# Designing a minibinder against a phage head-tail connector protein

The target is the phage gp6-like head-tail connector protein from Sphingomonas.

Target sequence: MLLVTIDAAKEHLGLEQDEGEESHLSDLILAAQATVEDVLGRPLLGAEGWPTAADVPANVIHAIKLVLGEFYLSRELAQIDLTVVRVLVGRHIRVSVG

Starting binder sequence: SPRERWEEVKRKFRAFKALVAKKLAKGILTEEDIKELRKSLKELEDAYARVMALAPFHSKKTLRLAKAAMLYAQSVMQVMEEYFANQ

All structures and binding outcomes here are predictions, with no affinity measurements behind them.

## Binder residues facing the target's Y72, V87 and G14

The first variant pairs K12A in binder helix 1 with L65K in helix 3, and it scores above the starting design. Position 12 has no stable contact with the target as either residue. L65 lies against the target's Y72, E76 and L77, whereas K65 rests on Y72 and hydrogen-bonds to its backbone. That bond is a plausible source of the gain, although the two replacements are not tested separately. This variant becomes the reference, the design that later variants build on and are compared with.

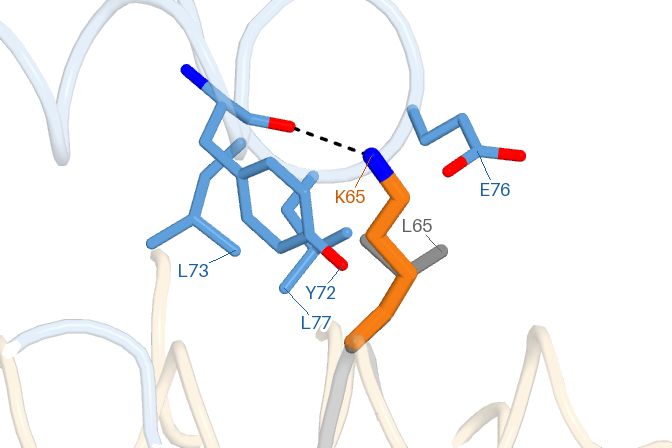
L65K beside the target's Y72, L73, E76 and L77, with the old side chain in gray, the new one in orange and target residues in blue. Dashes in these pictures mark polar contacts in a single prediction; some don't hold up in repeat predictions, and the text doesn't count them.

Combining L24K in helix 1 with Y83F in helix 3 is computed to be unfavorable. L24 covers the target's T83, V84 and V87, and lysine loses V84 while bringing a charge to a largely nonpolar patch. Binder residue 83 touches the target's V87 with or without its hydroxyl. Either replacement could contribute, and neither is kept.

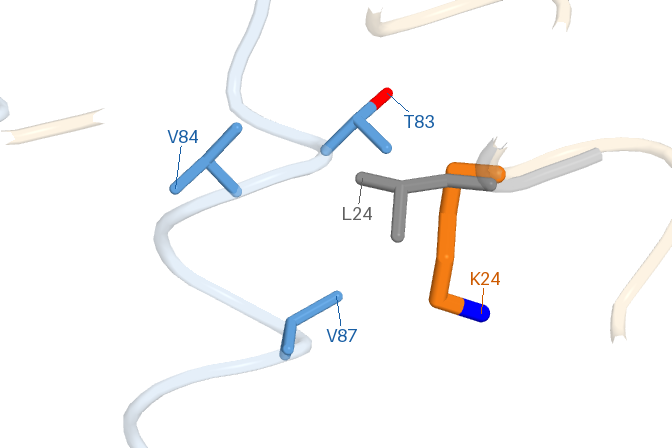
L24K with the target's T83, V84 and V87.

With K67Y in helix 3, predicted binding is weaker. Lysine and tyrosine both lie against G14 in a target loop, so the ring finds no new partner. The contacts do not explain the decline, and K67 stays.

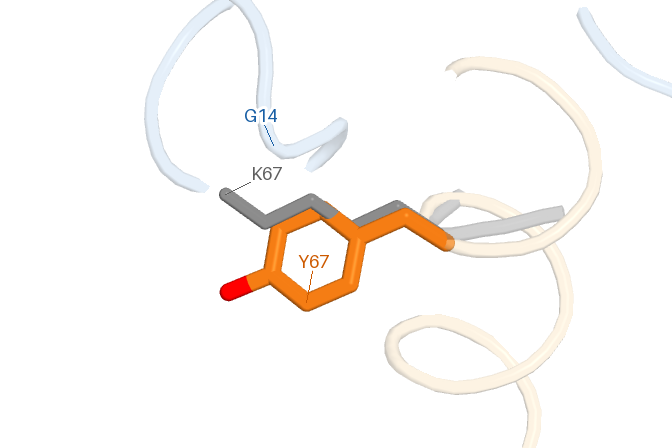
K67Y next to the target's G14.

## The middle of helix 3 and the face of helix 1

S75T, in helix 3, scores far below the reference. Serine hydrogen-bonds to the target's H62, while threonine touches the target's L66 instead. Elsewhere, binder K65 gains contact with target E76, and binder R64 loses its salt bridge to target E19. The extra methyl group may turn the hydroxyl away from the histidine, costing a useful bond. Serine is retained.

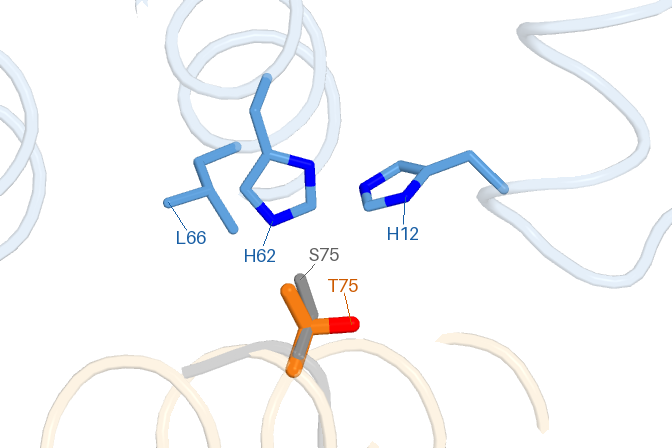
S75T near the target's H12, H62 and L66.

Together, K61H and A68L in helix 3 are predicted to be very harmful. At position 61, a salt bridge to the target's E76 becomes a hydrogen bond. A68 touches the target's Y72, and the larger leucine also reaches L13 and L73. However, binder R64 loses its salt bridge to target E21, and binder A69 separates from target L73. Crowding, the lost charge or both may be responsible, and the pair is discarded.

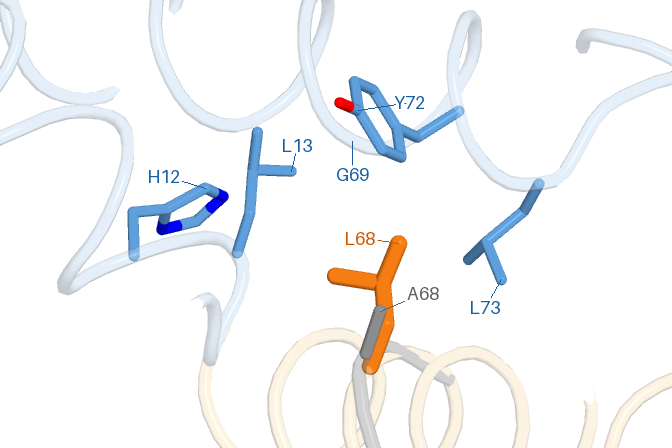
A68L among the target's H12, L13, G69, Y72 and L73.

For K10Y in helix 1, the predicted effect is strongly negative. Lysine only grazes the target's E76 and L77. Tyrosine settles against L77, and binder K65 gains contact with E76, but binder R14 loses its hydrogen bond to the E76 backbone. The ring may disturb that neighboring bond, and it also removes a positive charge near a glutamate. The reference is unchanged.

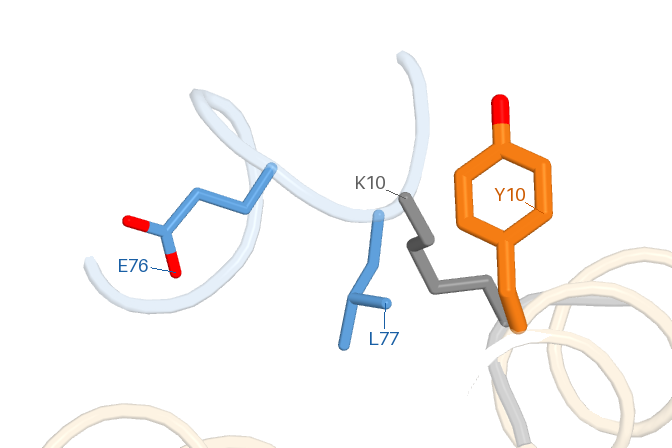
K10Y beside the target's E76 and L77.

On its own, L24D in helix 1 gives weaker predicted binding. Of the target's T83, V84 and V87, the short aspartate reaches only T83. Both charged residues tried here give up valine contact, which suggests that this patch prefers a hydrophobic partner. Leucine remains.

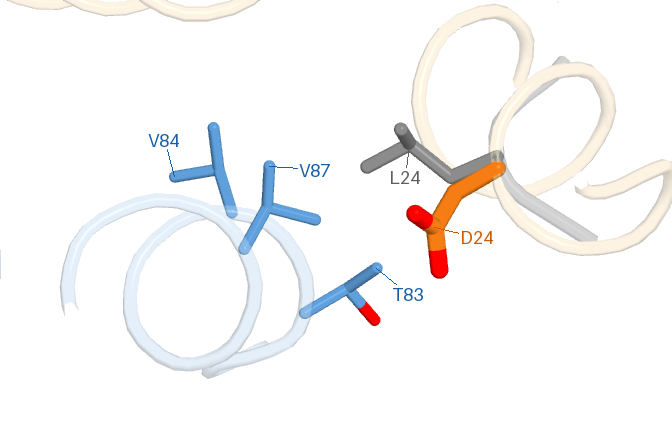
L24D opposite the target's T83, V84 and V87.

## Helix 3 along the target's H62 and L13

S75D is computed to be favorable. Aspartate preserves the hydrogen bond to the target's H62 and adds close contact with both H62 and L66. A carboxylate is a good acceptor for a histidine NH, and unlike threonine it seems able to fill this space while keeping the bond. The gain comes even though binder R64 loses its salt bridge to target E19 and binder V79 leaves target L88. This variant is the new reference.

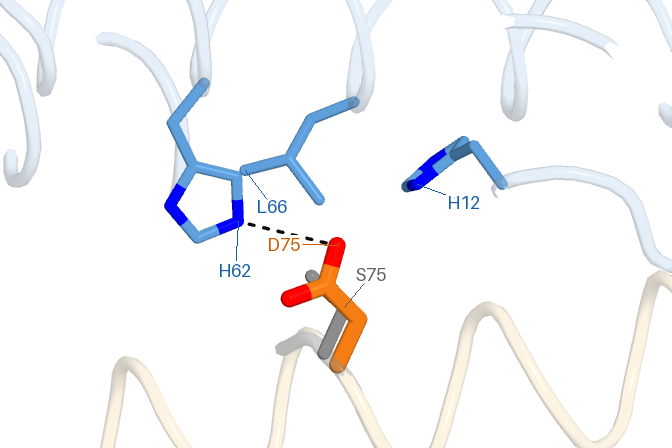
S75D with the target's H12, H62 and L66.

L71A, in helix 3, is predicted to be harmless but no improvement. Leucine and alanine both merely brush the target's H12, L13 and G14. Other contacts shift: binder A68 gains target L13, for example, while binder K67 loses target G14. The leucine apparently contributes little, but with nothing gained it stays.

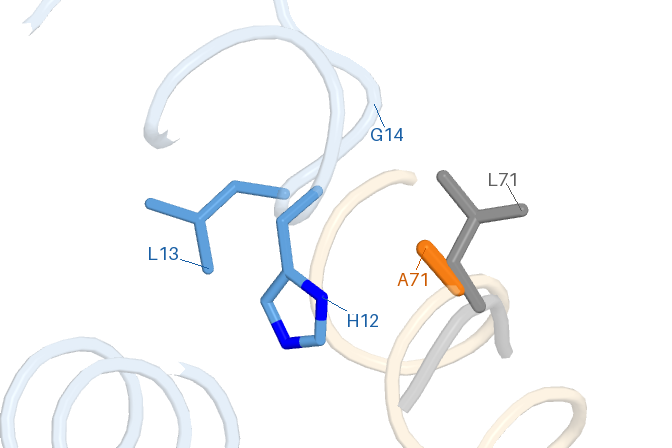
L71A near the target's H12, L13 and G14.

Predicted binding is much weaker with A68G. The alanine methyl sits against the target's Y72, whereas glycine only skims L13 and L73. Binder K67 also loses its hydrogen bond to the backbone of target G14, and binder A69 loses target L73. Glycine probably leaves a gap and makes the helix less stable, so it is not adopted.

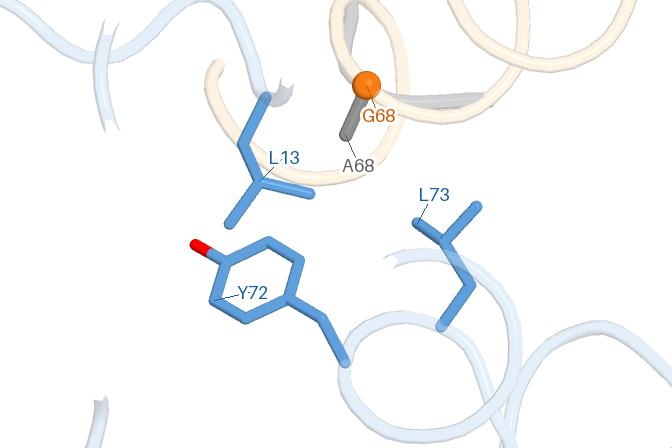
A68G facing the target's L13, Y72 and L73.

A68M also scores far below the reference. Methionine touches the target's L13 and L15 as well as Y72, but binder K65 comes off that tyrosine, binder R14 leaves target A78, and binder R64 trades target E21 for E19. Taken with the glycine and leucine variants, this suggests a space sized for a methyl group, where larger side chains displace their neighbors. A68 is kept.

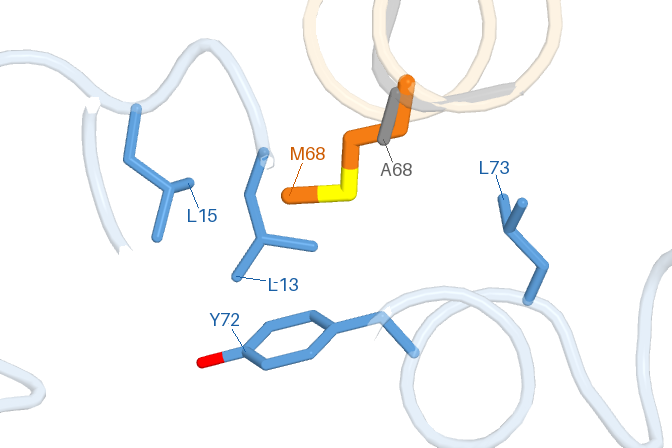
A68M among the target's L13, L15, Y72 and L73.

## The target's loops around A78 and G14

Reversing a charge in helix 1 with R14E is computed to be highly unfavorable. Arginine hydrogen-bonds to the backbone of the target's E76 and L77 and lies against L77 and A78. Glutamate keeps only the A78 contact, and binder K17 loses its own contact with A78. Backbone carbonyls need a hydrogen-bond donor, which glutamate lacks, and the target's E76 may also repel it. Arginine stays.

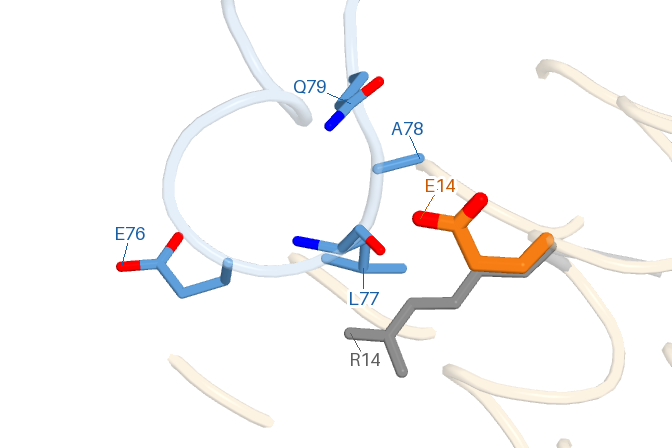
R14E beside the target's E76, L77, A78 and Q79.

K17Y, one turn along helix 1, scores below the reference. Lysine forms a salt bridge with the target's E70, touches A78 and hydrogen-bonds to the Q79 backbone. Tyrosine spreads over all of these and D81, hydrogen-bonding to E70 and to the backbone of Q79 and D81. The broader contact apparently cannot make up for the missing charge, and lysine is retained.

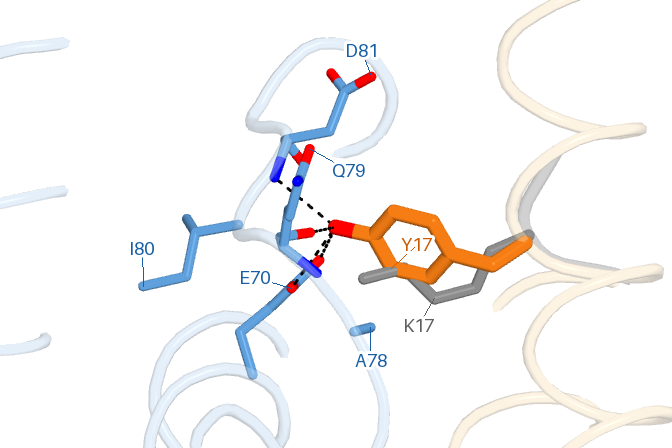
K17Y with the target's E70, A78, Q79, I80 and D81.

In helix 3, L71K leaves predicted binding about the same. Lysine lies more fully against the target's H12, L13 and G14 than leucine does, without any computed benefit. Since alanine is also neutral, the position appears tolerant. The reference keeps L71.

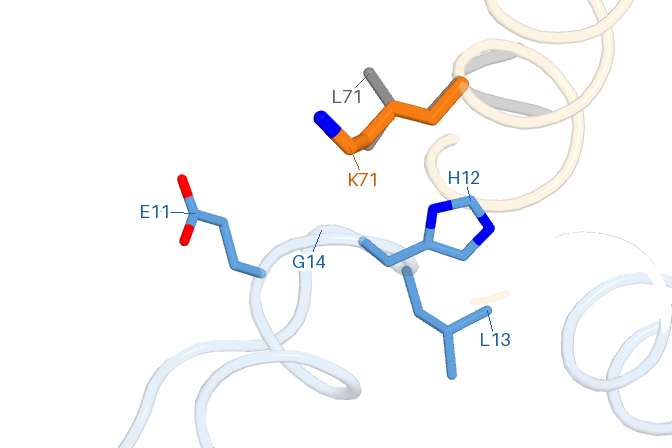
L71K near the target's E11, H12, L13 and G14.

The predicted effect of K17M in helix 1 is strongly negative. Methionine holds no lasting contact with the target, giving up the salt bridge to E70, the bond to the Q79 backbone and the contact with A78. Tyrosine, which retains polar bonds, loses less, so both charge and hydrogen bonding seem to matter here. K17 remains.

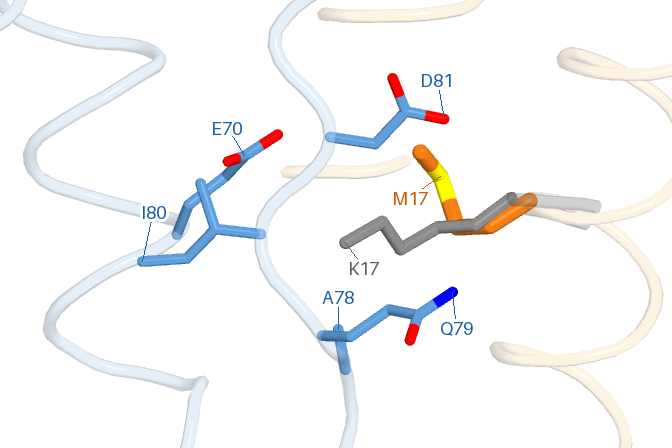
K17M opposite the target's E70, A78, Q79, I80 and D81.

## Side chains meeting the target's H62, E76 and L77

D75G is predicted to be very harmful and is not kept. Glycine loses the hydrogen bond to the target's H62 and the packing against H62 and L66, and it may also loosen helix 3. Serine and aspartate bond to this histidine, while threonine and glycine do not and fare far worse, which points to that bond as the main requirement.

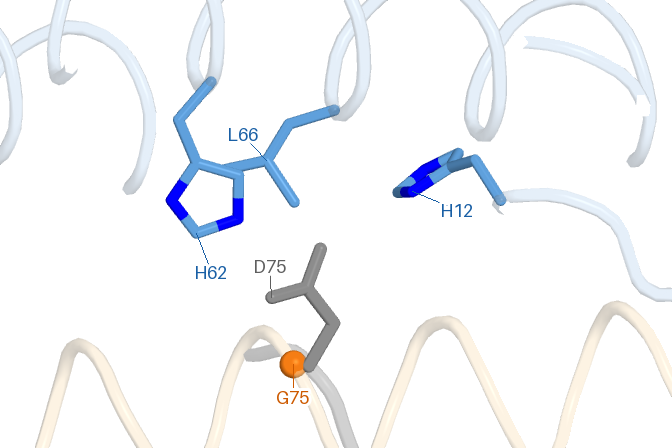
D75G near the target's H12, H62 and L66.

With F13V in helix 1, predicted binding is stronger. Phenylalanine touches the target's L73, L77 and A78, and valine only L77. Around it, binder K10 gains target E76 and binder K17 shifts from target A78 to L77. Binder W6 leaves L77, binder R14 loses its bond to the L77 backbone, and binder K61 approaches the like-charged target R75. The smaller side chain may let the helix settle better, though these mixed changes offer no clear explanation. This variant becomes the reference.

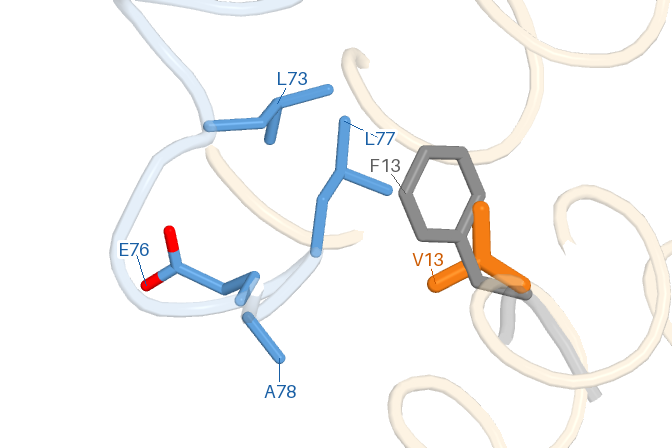
F13V beside the target's L73, E76, L77 and A78.

K65I, in helix 3, scores far below the reference. By now K65 forms a salt bridge with the target's E76 as well as its hydrogen bond to the backbone of target Y72. Isoleucine touches both residues but can make neither bond, and binder W6 and K10 lose contact with E76. This fits the earlier gain when lysine displaced leucine: the site seems to want a charged donor. Lysine stays.

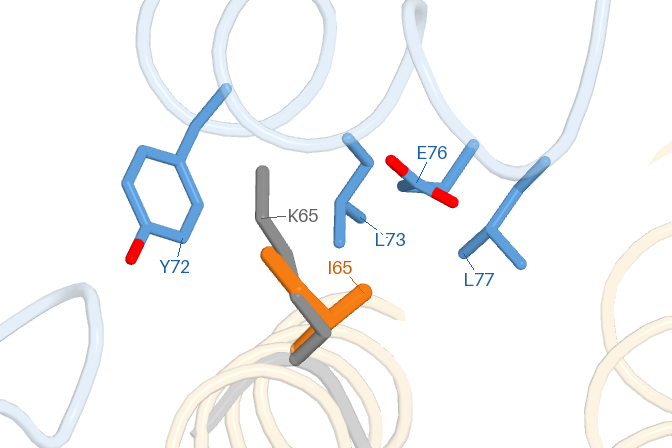
K65I with the target's Y72, L73, E76 and L77.

## The interface as a whole

The best design carries K12A, F13V, L65K and S75D. It scores far above the starting design, and its interface is predicted with confidence.

Final binder sequence: SPRERWEEVKRAVRAFKALVAKKLAKGILTEEDIKELRKSLKELEDAYARVMALAPFHSKKTLRKAKAAMLYAQDVMQVMEEYFANQ

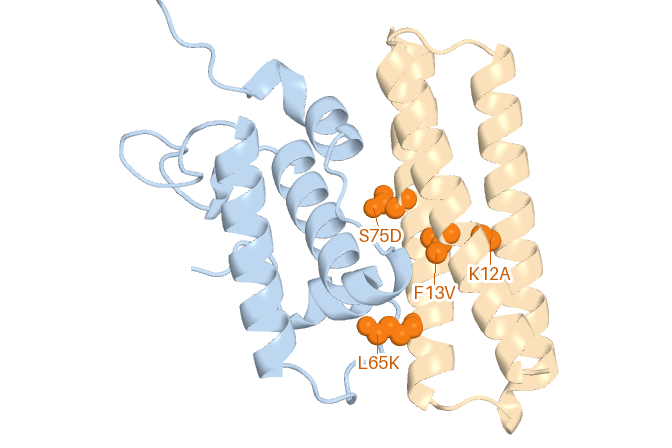
The final complex, with the target in pale blue, the binder in pale orange and side chains that differ from the start as orange spheres.

The predictions favor long, positively charged side chains along the target's stretch from E70 to Q79. Binder K17 pairs with E70, binder K65 pairs with E76, and both join binder R14 in donating hydrogen bonds to the target's backbone. At binder position 75, they favor a hydrogen-bonding partner for the target's H62, with aspartate ahead of serine.

Among nonpolar residues, fit appears to matter more than size. The predictions favor alanine at binder position 68 against the target's Y72 and L73, valine over phenylalanine at 13 against L77, and leucine at 24 on the T83, V84 and V87 patch. Binder position 71 tolerates both smaller and charged side chains.

The choices predicted to weaken binding are glycine or bulk at 68, glycine or threonine at 75, a negative charge at 14 or 24, tyrosine at 10 or 67, and an uncharged side chain at 17 or 65.